# Substitutions in a minibinder against arsenate reductase

The target is an arsenate reductase from Actinomycetes: MGQTTNGGTASWVPDSCTLPTVQVPLRLAEFDGFLGACARTVDRVDEHTVRIALDADAQVAARAADLATRESSCCSFFTFTVTATGGDLALTIQVPDGYVPVLDALASRATAVMRA

The starting design is an 84-residue minibinder: PPPRRLRLTPEESYEDEDGRRRRGRGADDSDDDGELAEALRLARAVPSSPERAAAIMRFLFEKGQEQSRAFRGFTHSLTIQAID

Predicted starting complex, target first:
Amino acid sequence: MGQTTNGGTASWVPDSCTLPTVQVPLRLAEFDGFLGACARTVDRVDEHTVRIALDADAQVAARAADLATRESSCCSFFTFTVTATGGDLALTIQVPDGYVPVLDALASRATAVMRA
Amino acid sequence: PPPRRLRLTPEESYEDEDGRRRRGRGADDSDDDGELAEALRLARAVPSSPERAAAIMRFLFEKGQEQSRAFRGFTHSLTIQAID
């Protein structure tokens, strides 16, 4: 029972982005539920970029954009790109130099959520 | 503090039959009824919301599925970033 997001209460969508990012390292808590349900792979493209392959579906694409927009409203350092290529869908997450440790934590958590 | 402004940047590209990557200009070369052009214009003209971003990306995904029957490697993307 590694997923506490079942039932709709375990994915957080906090509006507390006014705090330092380190203190809210996973403002992507709602992303955990989404990634556990829809993510297929997590690849560290480079030091500043993670790519997450997703189930290729219109609903998943819409959900990814929704979540990315909410996170960007709170945390200005993320750049999210949702990409649809033929039968593939992916979410790319990029950060500037000052936020590489945040991306490290995100990539580790995404990998853990997918393998759980 | 005031809400952060967001930029939504839709992009389109495809691979022609020779395997070369060609770029759309934000789908402004479409001759259709303007639904795509309207969606892209709204993405650039008004403050973004999660619901609007979701609607735009669903539209781009579905449009890409239609276009895949004609071209391989059709790519649509939506970039979401804060503007300071």
């Amino acid at each position: 029972m590694g997923q506490t997001t079942n039932g709709g209460t375990a994915s957080w969508v906090p509006d507390s982005c006014t705090l330092p990012t380190v203190q809210v390292p996973l403002r992507l808590a709602e992303f955990d539920g989404f990634l556990g349900a829809c993510a297929r792979t997590v690849d560290r493209v480079d030091e500043h970029t993670v790519r997450i392959a997703l189930d290729a579906d219109a609903q998943v694409a819409a959900r990814a954009a929704d979540l990315a927009t909410r996170e960007s409203s709170c945390c200005s350092f993320f750049t999210f790109t949702v990409t649809a290529t033929g039968g593939d869908l992916a979410l790319t997450i990029q950060v500037p130099d000052g936020y590489v440790p945040v991306l490290d934590a995100l990539a580790s958590r995404a990998t853990a959520v997918m393998r759980a | 503090p005031p809400p952060r402004r967001l930029r939504l940047t839709p992009e389109e590209s495809y691979e022609d039959e020779d395997g070369r990557r060609r770029r759309g200009r934000g789908a402004d070369d479409s001759d259709d009824d303007g639904e795509l052009a309207e969606a892209l214009r709204l993405a650039r003209a008004v403050p973004s919301s999660p619901e609007r971003a979701a609607a735009i990306m669903r539209f781009l995904f579905e449009k890409g599925q239609e276009q895949s029957r004609a071209f391989r490697g059709f790519t649509h993307s939506l970039t979401i970033q804060a503007i300071d």

All structures here are predicted, and each effect on binding is a computed judgment of the interface, not a measurement.

The site pairs a target helix, including A58 through S73, with a neighboring strand, T79 through T85. The binder's strand 3 lies along the target strand, with H76, L78 and I80 making backbone hydrogen bonds to target A84, V82 and F80, respectively. The binder's helix 2 presents P50, A53, A54, M57 and F61 to the alanine-rich target helix. Each mutant is built on the running best, initially the starting design.

## L36P and F61Y

For the binder carrying L36P and F61Y, predicted association with the target is on par with the running best, so neither is kept. Binder position 36 makes no stable target contact in either form. Binder F61 rests against target A56, D57, A58, A61 and A84. Tyrosine keeps much of this packing, reaches target L89, and hydrogen-bonds to the backbone of target A56 and D57. Those bonds may only repay the cost of removing water from its hydroxyl.

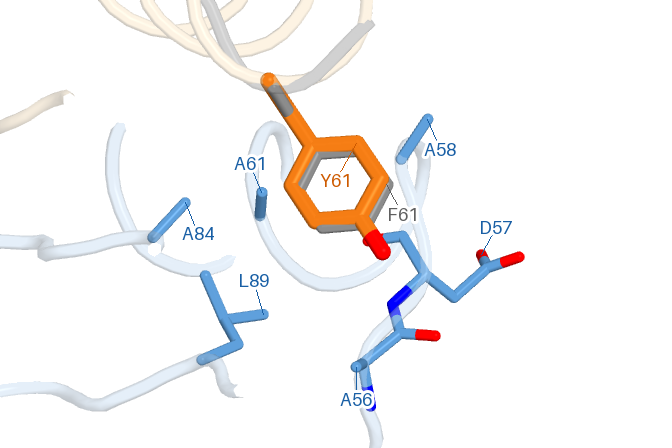
F61Y, with the old side chain in gray, the new in orange, and target A56, D57, A58, A61, A84 and L89 in blue. In every panel, a dashed line is a polar contact in that particular model; the description keeps to bonds found in a majority of the models.

## E62H and D84E

When E62H and D84E are evaluated for binding, the computed call is neutral, and both are set aside. In binder helix 2, histidine lies against target A58 as glutamate does, while binder R58 loses touch with target Q59. The binder's terminal residue, 84, stays acidic and without a lasting contact.

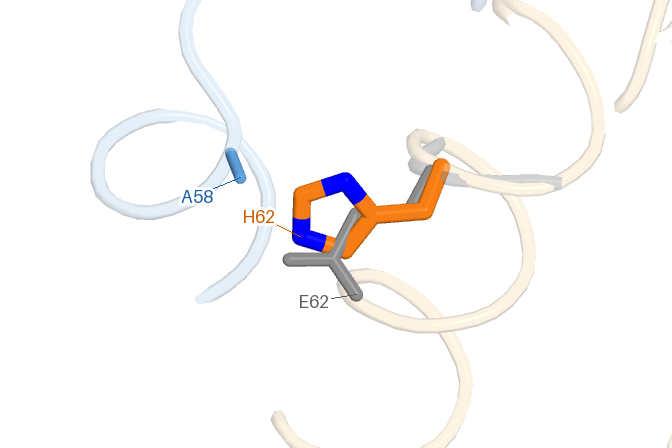
E62H beside target A58.

## E51V and A53P

The mutant with E51V and A53P registers no predicted change from the running best and is not retained. Valine gives up a glancing contact with target D66. Proline shifts binder position 53 from target A65 to T69, which binder I80 no longer meets. A helix often accepts proline near its start, which may explain the tolerance.

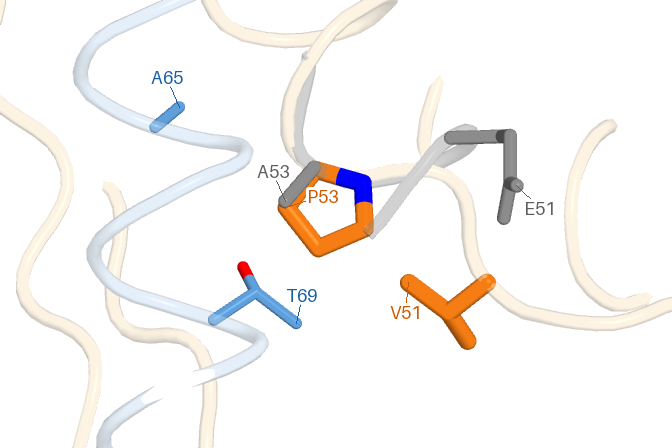
A53P and E51V with target A65 and T69.

## F61V and F74Y

Per the model, F61V with F74Y probably does not alter affinity, and the running best stands. The small valine keeps only target A58 of the ring's former partners. In the binder loop, Y74 grazes the target without the backbone bond that F74 makes to target G86. The contacts do not explain why these losses cost nothing apparent.

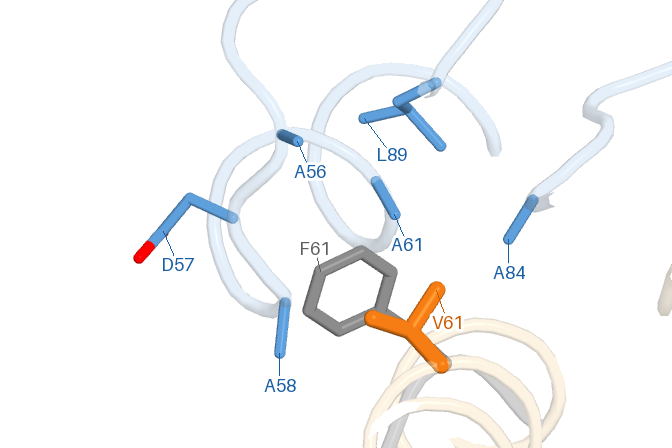
F61V with target A56, D57, A58, A61, A84 and L89.

## S49A and H76L

In summary, S49A with H76L is a predicted improvement, and this mutant becomes the running best. Binder position 49 skims target T69 before and after, and position 76 keeps its backbone bond to target A84. Elsewhere, binder S68 gains a hydrogen bond to the backbone of target G86. Alanine may steady helix 2, or leucine may suit the nonpolar side of strand 3, but their contributions cannot be separated.

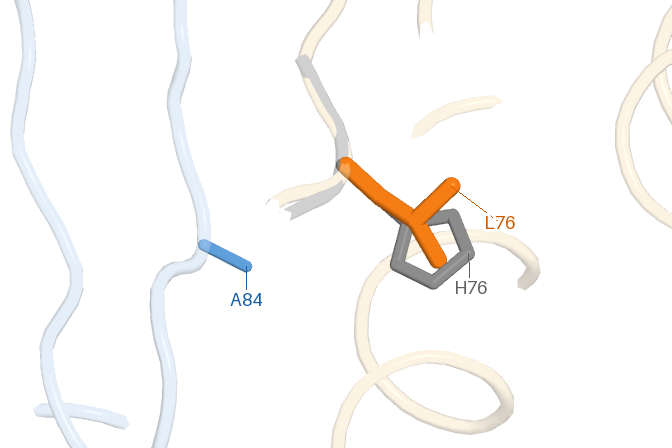
H76L beside target A84.

## P50Q and A82V

With P50Q and A82V, modelled association matches the running best, and neither is adopted. Glutamine covers target D66, T69 and R70 as proline does. The larger valine adds target S72 to the existing contact with S76. Meanwhile, binder L6 leaves target S72 and binder S68 loses its bond to target G86, so gains and losses may cancel.

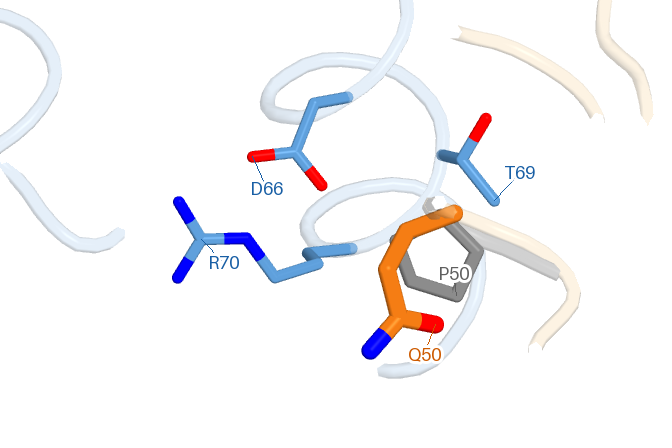
P50Q with target D66, T69 and R70.

## R4M and I80L

For R4M with I80L, the computed call on binding is strongly unfavorable, and both are dropped. In the running best, binder R4 hydrogen-bonds to target T18 and the backbone of S73, which methionine's side chain cannot do. Binder L80 keeps the strand bond to target F80 and the contact with A68, but loses target A65 and T69. Either the missing polar bonds or leucine's different branching could be responsible.

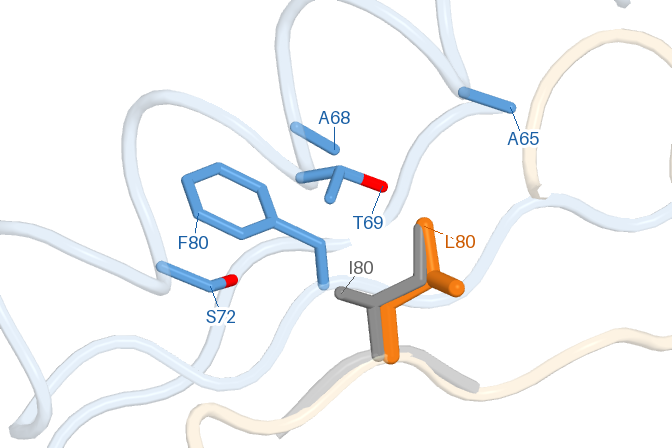
I80L with target A65, A68, T69, S72 and F80.

## L6N and G73N

The L6N and G73N mutant shows no predicted change from the running best, which stays in place. Binder L6 leans on target S72, whereas asparagine hydrogen-bonds to that serine and to the backbone of target T69. A neutral amide seems an adequate partner for this hydroxyl-bearing patch. Binder position 73 only brushes target T85 in either form.

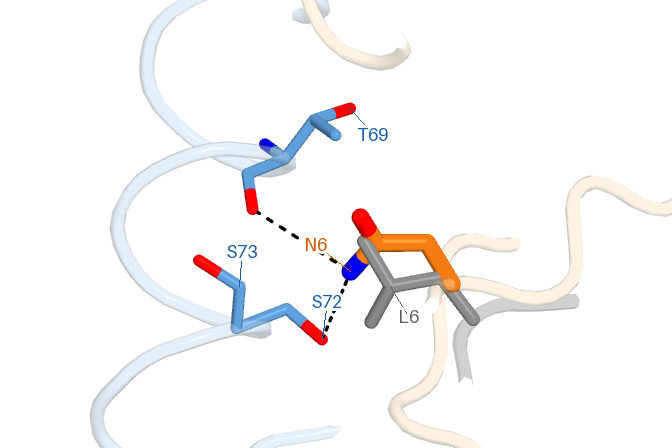
L6N with target T69, S72 and S73.

## L6E and L8Q

Per the model, L6E with L8Q probably lowers affinity greatly, so the pair is discarded. These positions in binder strand 1 lose, respectively, contact with target S72 and a faint touch on target T69. Since asparagine is tolerated at position 6, polarity there is an unlikely cause by itself. The new charge, or the removal of both leucines, may disturb how the strand sits.

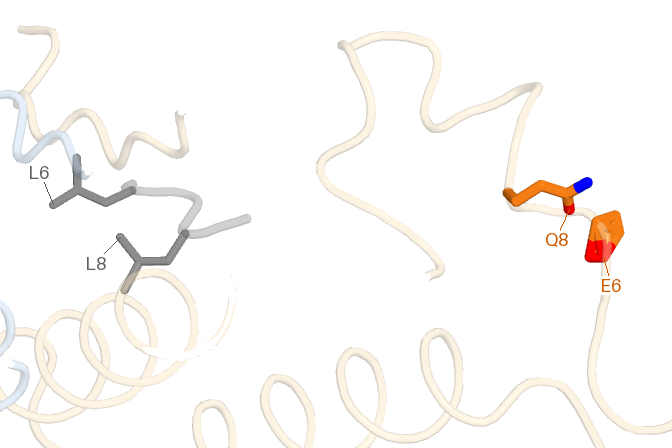
L6E and L8Q, with the old binder laid onto the new pose and no target residue near enough to draw.

## E62Q and F74Y

Taken together, E62Q and F74Y are a predicted improvement, and both enter the running best. Glutamine removes a negative charge and a marginal contact with target A58. Tyrosine preserves the backbone bond to target G86, although binder S68 loses its own bond there. The contacts do not account for the gain, and neither substitution can be credited alone.

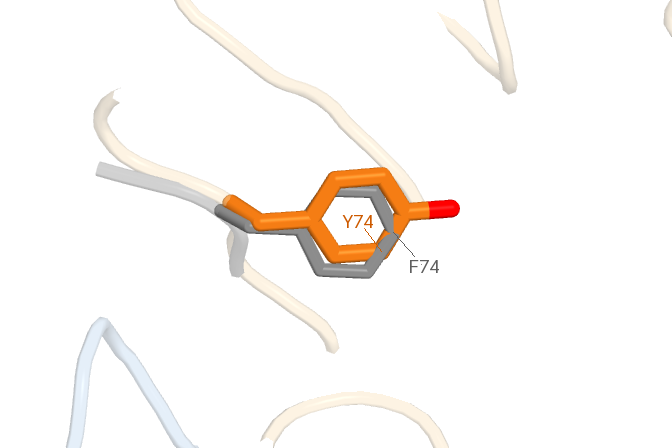
F74Y, with no target residue near enough to draw.

## P50A and D84N

For the binder carrying P50A and D84N, predicted association is strongly disfavored relative to the running best, and neither is kept. Alanine still meets target D66, T69 and R70, and the previously free terminal residue now grazes target S76. The losses lie elsewhere: binder L6 leaves target S72, and binder Y74 loses its bond to target G86. This suggests a shift in how the binder is seated.

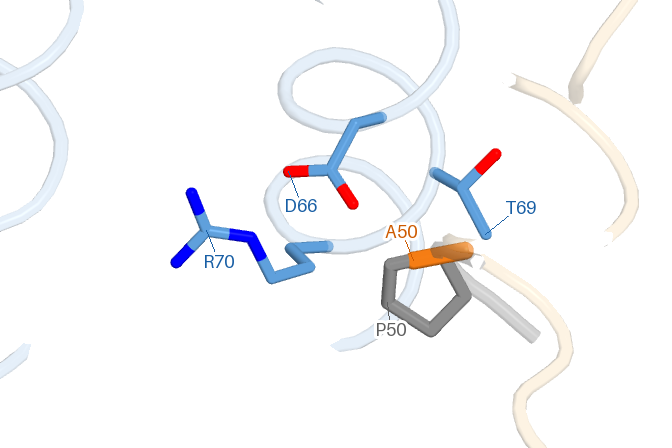
P50A with target D66, T69 and R70.

## S77T and D84N

Evaluated together, S77T and D84N receive a strongly unfavorable prediction and are set aside. Binder S77 sits against target T83, whereas threonine only skims target T81, V82 and T83. Binder T79 loses its hydrogen bond to target T81, and binder L6 again leaves target S72. The added methyl group may disturb the paired strands, but D84N is shared with the previous mutant and is also suspect.

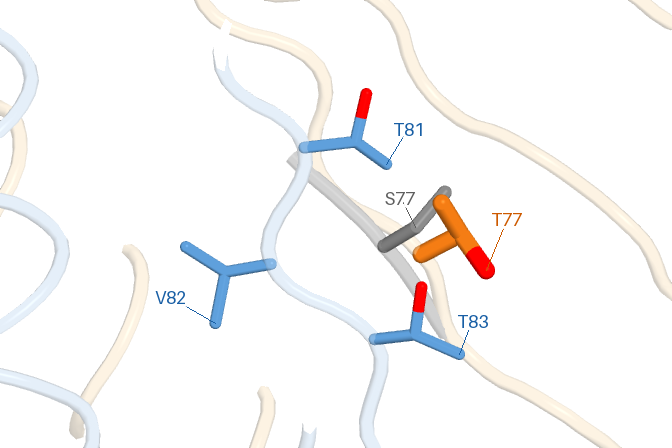
S77T with target T81, V82 and T83.

## F61Y and D84N

The F61Y and D84N mutant is a large predicted regression from the running best and is dropped. Tyrosine keeps the ring's contacts and adds bonds to the backbone of target A56 and D57, while binder N84 has no stable partner. Binder L6 loses target S72, and binder Y74 loses its bond to target G86. Because F61Y is tolerated alongside L36P, D84N is the likelier cause.

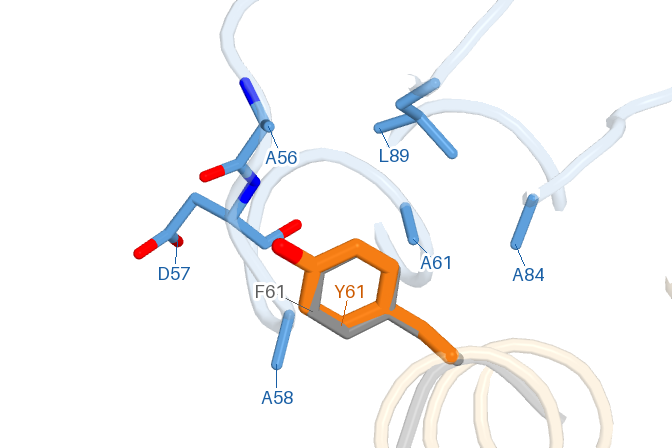
F61Y with target A56, D57, A58, A61, A84 and L89.

## A54S and L78Y

According to the model, A54S with L78Y probably lowers affinity sharply, and neither is retained. Serine stays against target A62 and adds a hydrogen bond to its backbone. Tyrosine keeps the strand bond to target V82, but binder I80 loses target A65. A hydroxyl between the helices may be costly to bury, or the bulky ring may crowd its neighbors.

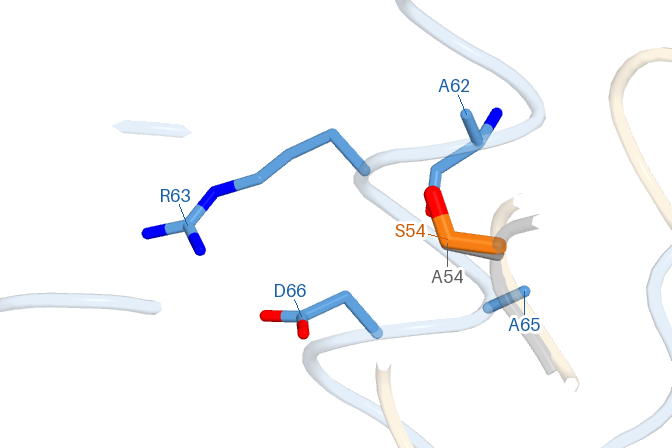
A54S with target A62, R63, A65 and D66.

## R58F and Y74F

In summary, R58F with Y74F is a predicted setback, so the running best stands. Binder R58 touches target A62, and phenylalanine extends the contact to target A58 and Q59. Binder position 74 keeps its backbone bond to target G86. More contact does not bring a better result here, perhaps because the arginine's charge or the tyrosine's hydroxyl is missed.

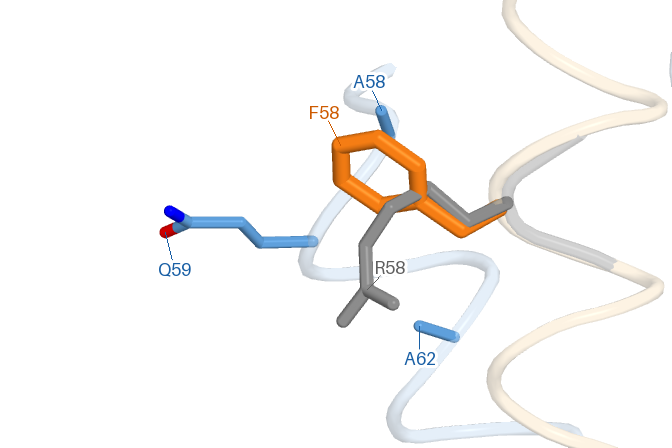
R58F with target A58, Q59 and A62.

## E51D and I80N

With E51D and I80N, modelled association is strongly disfavored, and both are discarded. Aspartate turns a light touch on target D66 into a close approach of like charges. Asparagine abandons target A65, A68 and T69 for S72 and S76, and the backbone bonds to target F80, A84 and G86 disappear. Losing a hydrophobic anchor plausibly loosens the strand, and repulsion may add to the damage.

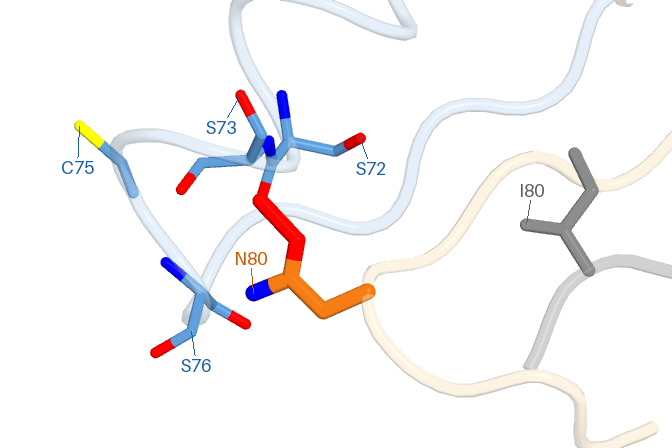
I80N with target S72, S73, C75 and S76, the old binder laid onto the new pose.

## P50A and F61Y

For P50A with F61Y, the computed call on binding is neutral, and neither is adopted. Alanine retains proline's contacts with target D66, T69 and R70, and tyrosine again bonds to the backbone of target A56 and D57. Each fares badly with D84N, yet they are tolerated together, which points to D84N as the harmful substitution. As D84E is also tolerated, the acidic side chain may matter, though no direct contact shows why.

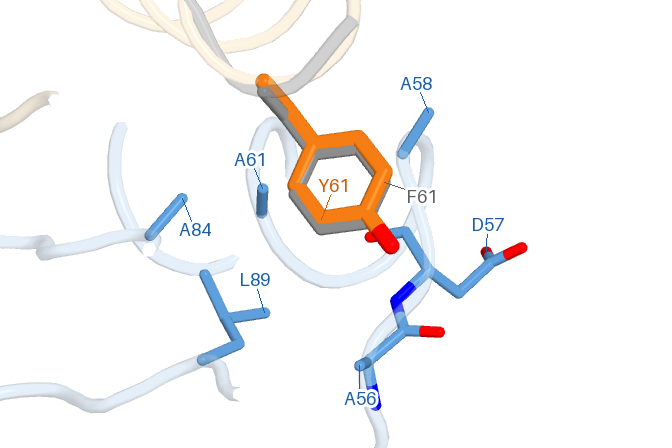
F61Y with target A56, D57, A58, A61, A84 and L89.

## The final design

The overall best carries S49A, E62Q, F74Y and H76L: PPPRRLRLTPEESYEDEDGRRRRGRGADDSDDDGELAEALRLARAVPSAPERAAAIMRFLFQKGQEQSRAFRGYTLSLTIQAID

It is predicted to be far better than the starting design, and its interface is modelled with confidence.

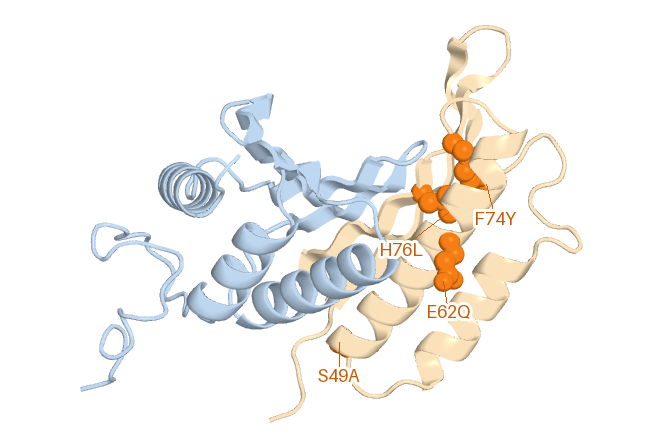
The final complex, with the target in pale blue, the binder in pale orange, and side chains that differ from the start as orange spheres.

## What this target wants from a binder

The predictions favor an intact strand pairing, with the backbone of binder Y74, L76, L78 and I80 bonded to target G86, A84, V82 and F80. Between those binder residues, the small hydroxyl side chains of T75, S77 and T79 meet target T85, T83 and T81. Isoleucine appears best suited to binder position 80, where it also reaches the target helix.

Against that helix, the favored binder offers small residues at 53 and 54 and larger nonpolar ones at 57 and 61. There is latitude: binder position 61 accepts tyrosine or valine, position 50 glutamine or alanine, and position 6 asparagine. The predicted gains come in pairs, S49A with H76L and E62Q with F74Y, with little change in contacts.

The predictions also favor keeping an acidic residue at binder position 84, arginines at 4 and 58, and leucine at 8. They argue against glutamate at 6, aspartate at 51, serine at 54, tyrosine at 78, and leucine or asparagine at 80, although each warning rests on paired substitutions. An added hydrogen bond or a wider contact is not, by itself, a reliable sign of better predicted binding.